# Mutating a minibinder against an Arthrobacter DM13 protein

The target is a DM13 domain-containing protein from Arthrobacter.

Target sequence: MSLLLVAGALSACTPAGAPEGQGGAAATSSPAASASATGHWTEVFEGEFVSQAVTTRGRAVLTVTPGRVELKLANFSTGAGGNLHVHLNPGKLRPKAGEMGLSSSNTFVVAPLKARRGAQSYDLTAMWKELPEVQSVTIYQYSARARRAYGTANLVRRY

Starting binder: EKLSDRFKNIELLYAEGDILVFKAEEDGLEHPWLKYKDKIVPYDVFIEINGVKQVGEVIKAFVLGKYLYQVALVQKKYYIVKLDIKEILSEN

Folding the sequences together gives this model.
């Protein structure tokens, strides 16, 4: 009784694409819509980083407009270590079993962290429509023997 | 090594012979782990949907031959993902 369900899509599970910084601006975006909108054309969500495995400081600011979605890290710093990435989470960092906890599941991979210090930004416009909900931003390290969350910023609407 | 000394909130997904697959927290972060003999390594199940890479929630796992099969949940959809155990155990 052999079940030979080998869709040898090994290449499908490997990241067939390189990390794709190729989110060219979607031509469908309408940057001129702001002139016809008299209010709430911009939504801003923000929060401060809470240190987790490593001292991490700064603020995450997510700005959503009809034609552009941008994640900015302001006054940002984090610790040493290689292979750091920016993830977006559908949940917030909150107590779990009496401790602050976060699951790696259902997170969205944005990009490698551009710098460990200083202001930086990430264009999320091309991926935004695929994201059901974003409630926090985490700096992740992928090490050989562990996955570490350096710090997380919960995003709250600012207006 | 005692798993409870290192990990919190352990959820066993698969156990046979020299292989354990489980979800657990280490340092406040939950993710899946593979233990094979003396090695315990974390891993991720990535699912790419319309150009967006996401980390799947591992719901079930089993091993057949040299492969780890798992059911991963992303955005309320289930995926079956096959990973080579040697690749999981290797260090980049």
């Amino acid at each position: 009784m052999s079940l030979l369900l080998v869709a040898g899509a090994l290449s499908a599970c490997t990241p067939a694409g390189a990390p794709e910084g190729q989110g060219g601006a979607a031509a469908t975006s309408s940057p001129a819509a702001s002139a016809s909108a008299t209010g709430h054309w911009t939504e801003v969500f923000e929060g401060e980083f809470v240190s987790q495995a490593v001292t991490t400081r700064g603020r995450a600011v997510l700005t959503v407009t009809p034609g552009r979605v941008e994640l900015k890290l302001a006054n940002f710093s984090t610790g040493a270590g290689g292979n750091l990435h920016v993830h977006l989470n559908p949940g917030k960092l909150r107590p779990k079993a009496g401790e602050m906890g976060l699951s790696s599941s259902n997170t969205f991979v944005v990009a490698p962290l551009k710098a460990r210090r200083g202001a930086q930004s990430y264009d999320l416009t091309a991926m935004w429509k695929e994201l059901p909900e974003v409630q926090s931003v985490t700096i992740y390290q992928y090490s050989a023997r562990a996955r570490r969350a350096y710090g997380t910023a919960n995003l709250v609407r600012r207006y | 090594e005692k798993l409870s000394d290192r990990f919190k909130n352990i959820e066993l997904l698969y156990a046979e012979g020299d292989i354990l697959v489980f979800k657990a927290e280490e340092d406040g972060l939950e993710h899946p782990w593979l233990k094979y003999k003396d090695k315990i390594v974390p891993y991720d199940v990535f699912i790419e949907i319309n150009g967006v890479k996401q980390v799947g929630e591992v719901i079930k796992a089993f091993v057949l031959g040299k492969y780890l099969y798992q059911v991963a949940l992303v955005q309320k959809k289930y995926y079956i993902v096959k990973l080579d155990i040697k690749e999981i155990l290797s260090e980049n």

Every structure and every effect on binding described here is computed, not measured.

## 1. E57K

Binder E57 rests against target S105. Should we expect E57K to leave binding intact, or change it?

Prediction: Leave it intact. The pose shifts, but lysine also lies against S105, suggesting that charge matters little here. The starting design remains the parent, the best design so far.

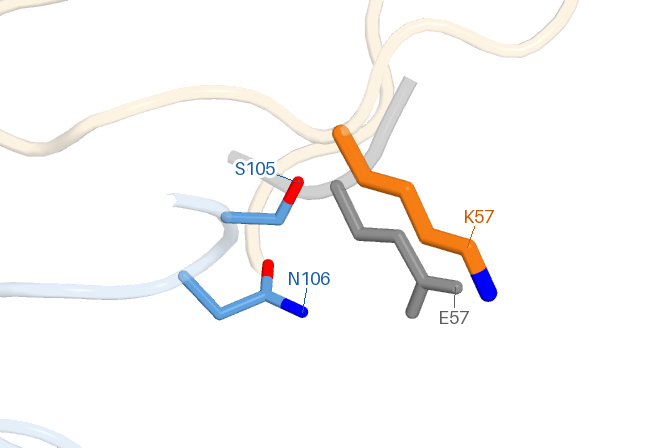
E57K beside target S105 and N106, with the old side chain gray, the new one orange and target residues blue. In every panel, a dashed line is a polar contact in that particular model; the text counts only contacts that most of the models share.

## 2. P42K, Q54F and V55A

Binder P42 sits against target R145, A146 and R147, and binder Q54 against target F108. Binder V55 touches target S104 and forms backbone hydrogen bonds with N106 and T107. Would P42K, Q54F and V55A together tighten or loosen the grip?

Prediction: Loosen it, so the parent stays. F54 still meets F108, but in a shifted pose K42 loses R145 and A55 keeps only its bond to T107. Poorer strand pairing may contribute, though no single mutation can be blamed.

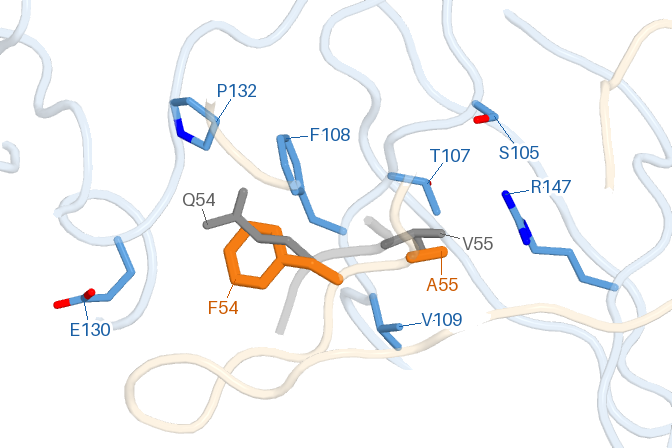
V55A and Q54F, with target residues including T107 and F108.

## 3. D44W, V55N and G56N

Binder D44 forms a salt bridge with target R147, V55 pairs with target N106 and T107, and G56 grazes target S105. Which way does affinity move with D44W, V55N and G56N?

Prediction: Downward, and the variant is dropped. Tryptophan touches target Y142, A146 and R147 but cannot form the salt bridge. N55 hydrogen-bonds to the target backbone at S105 and T107, while N56 brushes N106. The binder shifts and loses its backbone bonds to target L102, which may outweigh the gains.

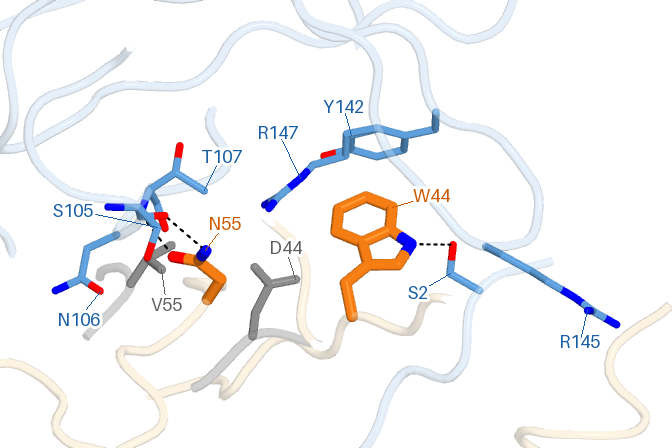
V55N and D44W, with target residues including N106, T107, Y142 and R147.

## 4. E26L

Binder E26, on the second strand, only skims target A146. True or false: the E26L variant and the parent bind about equally?

Prediction: True. Leucine finds no lasting contact, so the added hydrophobic surface probably goes unused. The parent stands.

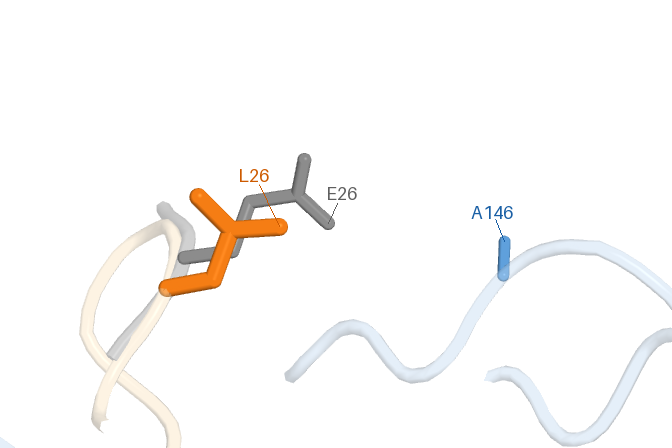
E26L near target A146.

## 5. Q54V

Binder Q54 touches target F108 from the fifth strand, which pairs with the target's backbone. Should Q54V preserve binding, or change it?

Prediction: Change it, for the better. Valine keeps F108 and adds target N106, while binder E25 gains a salt bridge with target K96. Compact and branched at its beta carbon, valine favors strands and may steady this pairing. This variant becomes the parent.

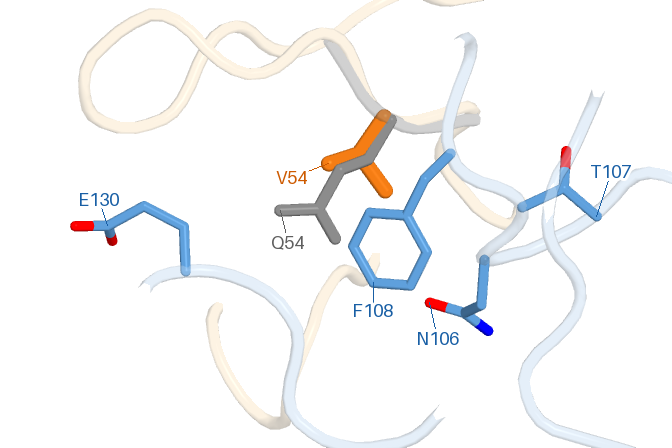
Q54V with target N106, T107, F108 and E130.

## 6. D44P

In the new parent, binder D44 lies against target Y142 and R147, forming a salt bridge with the latter. Would D44P tighten or loosen the grip?

Prediction: Loosen it greatly, so D44 stays. Proline still touches R147, but the bridge is gone, the pose shifts and binder L29 loses target R147 and R148. Both replacements tried here remove the negative charge, a plausible shared cost. Proline may also distort the strand.

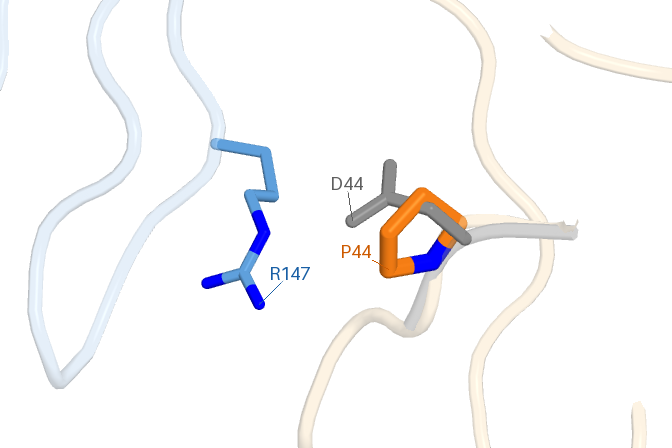
D44P beside target R147, with the old binder laid onto the new pose.

## 7. G28F, P32T and N50H

Binder G28 shares a backbone hydrogen bond with target L102, P32 grazes target S104, and N50 hydrogen-bonds to target E130. Where does affinity go with G28F, P32T and N50H?

Prediction: Downward, and the parent is kept. F28 and H50 preserve those bonds, and T32 has no stable contact. Other contacts rearrange, with binder L29 losing target R147 and binder P42 losing target R145. The loop may need glycine's flexibility, but this variant cannot isolate that.

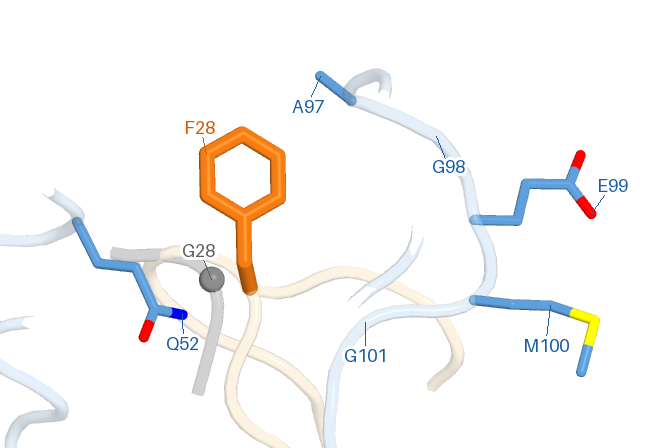
G28F, with target residues including E99, M100 and G101.

## 8. V54H

Binder V54 nestles against target N106 and F108. True or false: V54H binds about as well as the parent?

Prediction: False; it binds worse. Histidine touches only F108, as glutamine and phenylalanine do here, and neighboring binder V55 loses target S104. This supports the idea that valine's shape suits the site, and V54 stays.

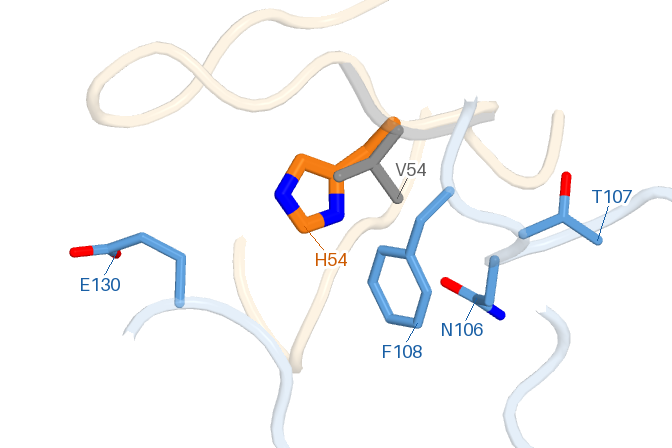
V54H with target N106, T107, F108 and E130.

## 9. P42E

The ring of binder P42 lies against target R145, A146 and R147. Should we expect P42E to leave binding intact?

Prediction: No, binding becomes far worse, and P42 is retained. Like lysine earlier, glutamate touches A146 and hydrogen-bonds to the R147 backbone, but loses the packing against both arginines as the pose shifts. It makes no salt bridge with either. Proline's shape seems to matter more here than charge.

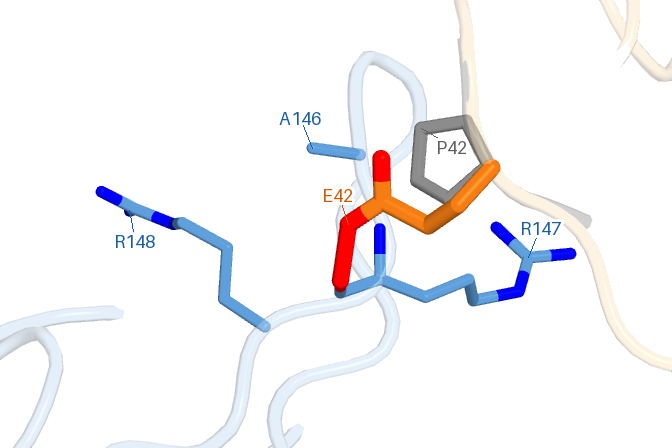
P42E with target A146, R147 and R148, the old binder laid onto the new pose.

## 10. L29M, I49Y and V52I

Binder L29 sits among target L102, S104, Y140, R147 and R148. Binder I49 skims target E130, and V52 contacts target F108, M127 and E130. Would L29M, I49Y and V52I strengthen or weaken the hold?

Prediction: Weaken it, so none is kept. I52 retains the same partners and Y49 remains peripheral. In a shifted pose, M29 trades both arginines for target S103, T138 and A149. That makes the loss of leucine's branched shape a suspect, though an unproven one.

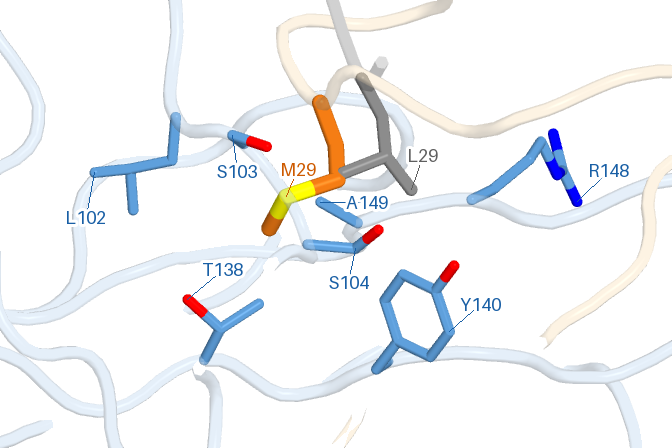
L29M among target residues including L102, S104, Y140 and R148.

## 11. L73F

Binder L73, on the seventh strand, hardly reaches target N106. Which way does affinity move with L73F?

Prediction: Nowhere much. The larger ring makes the same glancing contact, probably too marginal to matter. The parent is unchanged.

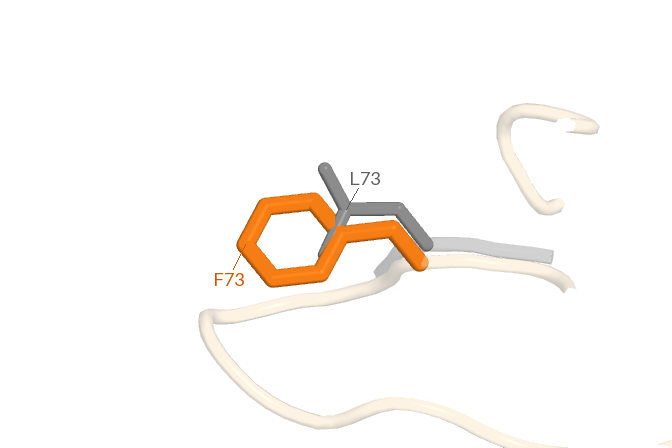
L73F, with no target residue close enough to draw.

## 12. N92Q

N92, the binder's last residue, brushes target A144 and R145. True or false: N92Q and the parent bind about equally?

Prediction: True. Glutamine offers the same amide on a longer arm and touches the same residues just as lightly. The mutation is not carried forward.

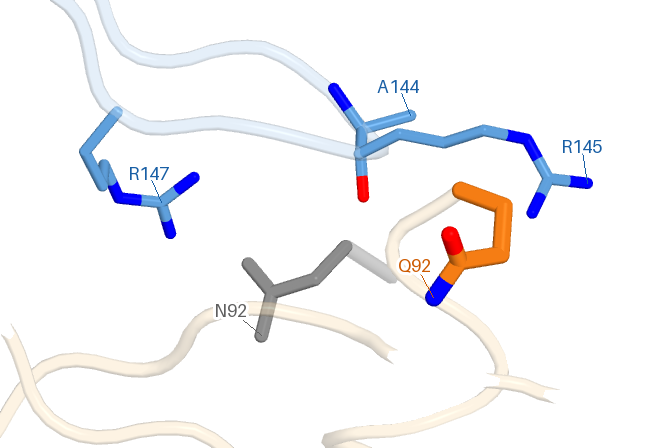
N92Q near target A144, R145 and R147.

## 13. V74E

Binder V74 makes only faint contact with target N106. Should V74E preserve binding, or alter it?

Prediction: Preserve it, and the parent stays. Glutamate gains a hydrogen bond to N106 without clear benefit, perhaps because both groups must give up bonds to water to make it.

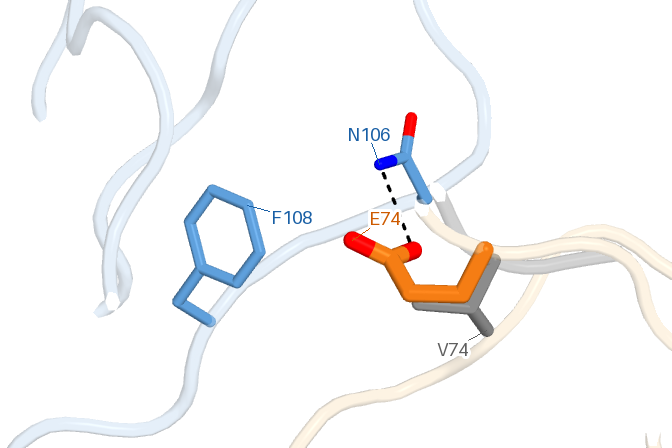
V74E beside target N106 and F108.

## 14. E25V

Binder E25 forms a salt bridge with target K96 but also lies near the negatively charged target E99. Would E25V tighten or loosen the grip?

Prediction: Tighten it, making this the new parent. Valine has no persistent target contact, but binder H31 gains a hydrogen bond to target S104, and binder W33 settles against target R145. Relieving repulsion from E99 may be worth more than the lost salt bridge.

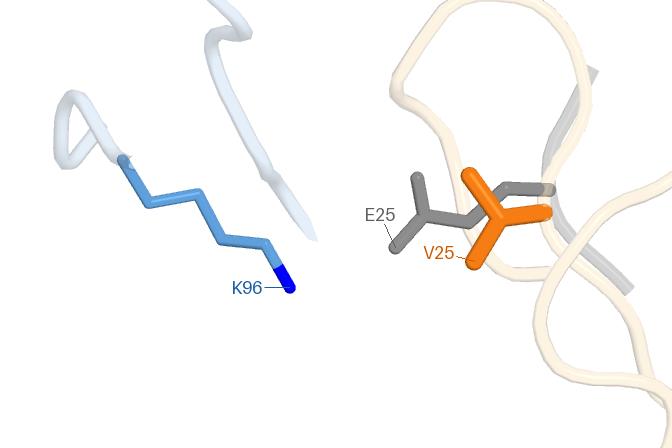
E25V near target K96.

## 15. N50D, V52Q and Q75K

Binder N50 and Q75 both hydrogen-bond to target E130, and Q75 also touches target P132. Binder V52 meets target F108, M127 and E130. Where does affinity go with N50D, V52Q and Q75K?

Prediction: Sharply downward, and the variant is discarded. D50 puts a negative charge beside E130, Q52 keeps only M127, and K75 merely grazes target N106 and F108. Swapping hydrogen bonds for repulsion is a likely cause, although the mutations' effects cannot be separated.

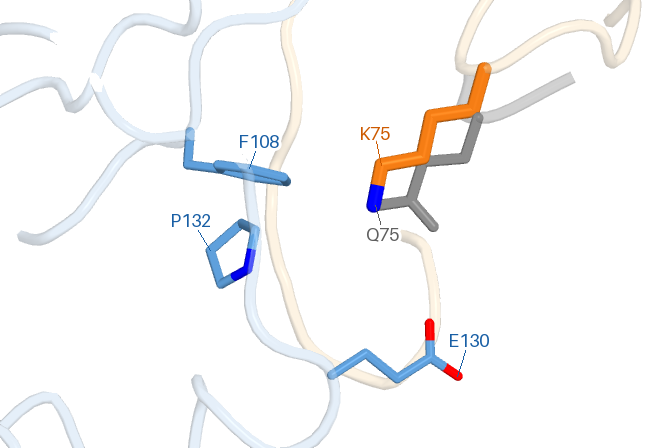
Q75K with target F108, E130 and P132.

## 16. P32A, V52A and K66D

Binder P32 skims target S104, V52 contacts target F108, M127 and E130, and binder K66 has no regular target partner. True or false: a variant with P32A, V52A and K66D binds about as well as the parent?

Prediction: False; it binds better and becomes the parent. A52 keeps only F108, and neither A32 nor D66 holds a target contact. Elsewhere, binder L29 gains target S103 and binder W33 gains target A146. The mutated residues' own contacts do not explain the improvement, and none can be credited alone.

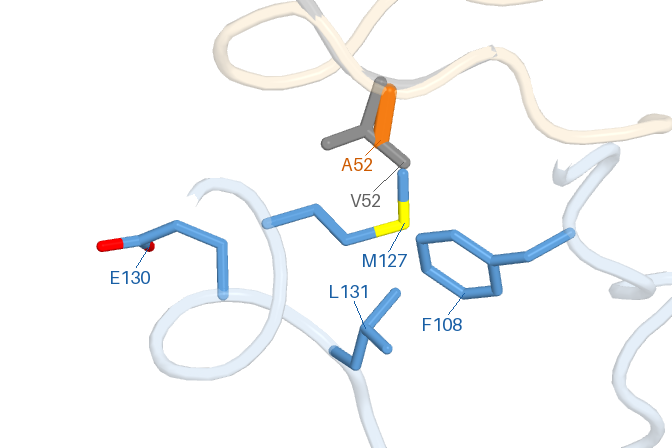
V52A with target F108, M127, E130 and L131.

## The best design

This last variant is the best overall, carrying E25V, P32A, V52A, Q54V and K66D. It is predicted to bind far better than the starting design, and its interface is modelled with confidence.

Final binder: EKLSDRFKNIELLYAEGDILVFKAVEDGLEHAWLKYKDKIVPYDVFIEINGAKVVGEVIKAFVLGDYLYQVALVQKKYYIVKLDIKEILSEN

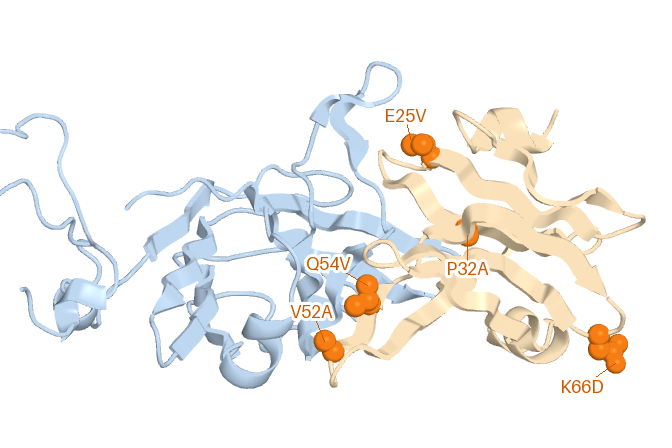
The final complex, with the target pale blue, the binder pale orange and side chains that differ from the start as orange spheres.

## What this target wants from a binder

The predictions favor backbone pairing along two stretches: binder G28 and E30 with target L102 and S104, and binder K53 and V55 with target N106, T107 and V109. At binder position 54, compact valine does better than glutamine or histidine against target N106 and F108.

Around the target's arginine-rich stretch from R145 to R148, the favored binder keeps proline at 42 and a salt-bridging aspartate at 44. It also keeps leucine at 29 and, facing target E130, a neutral hydrogen-bonding asparagine at 50, though the evidence for these two comes from combined mutations. Alanine can suffice at binder position 52.

The predictions argue against an acid at binder position 25 and probably at 50, both near target glutamates, as well as glutamate at 42 or proline at 44. The substitutions tried at the binder's lightly engaged positions 26, 57, 73, 74 and 92 make little predicted difference.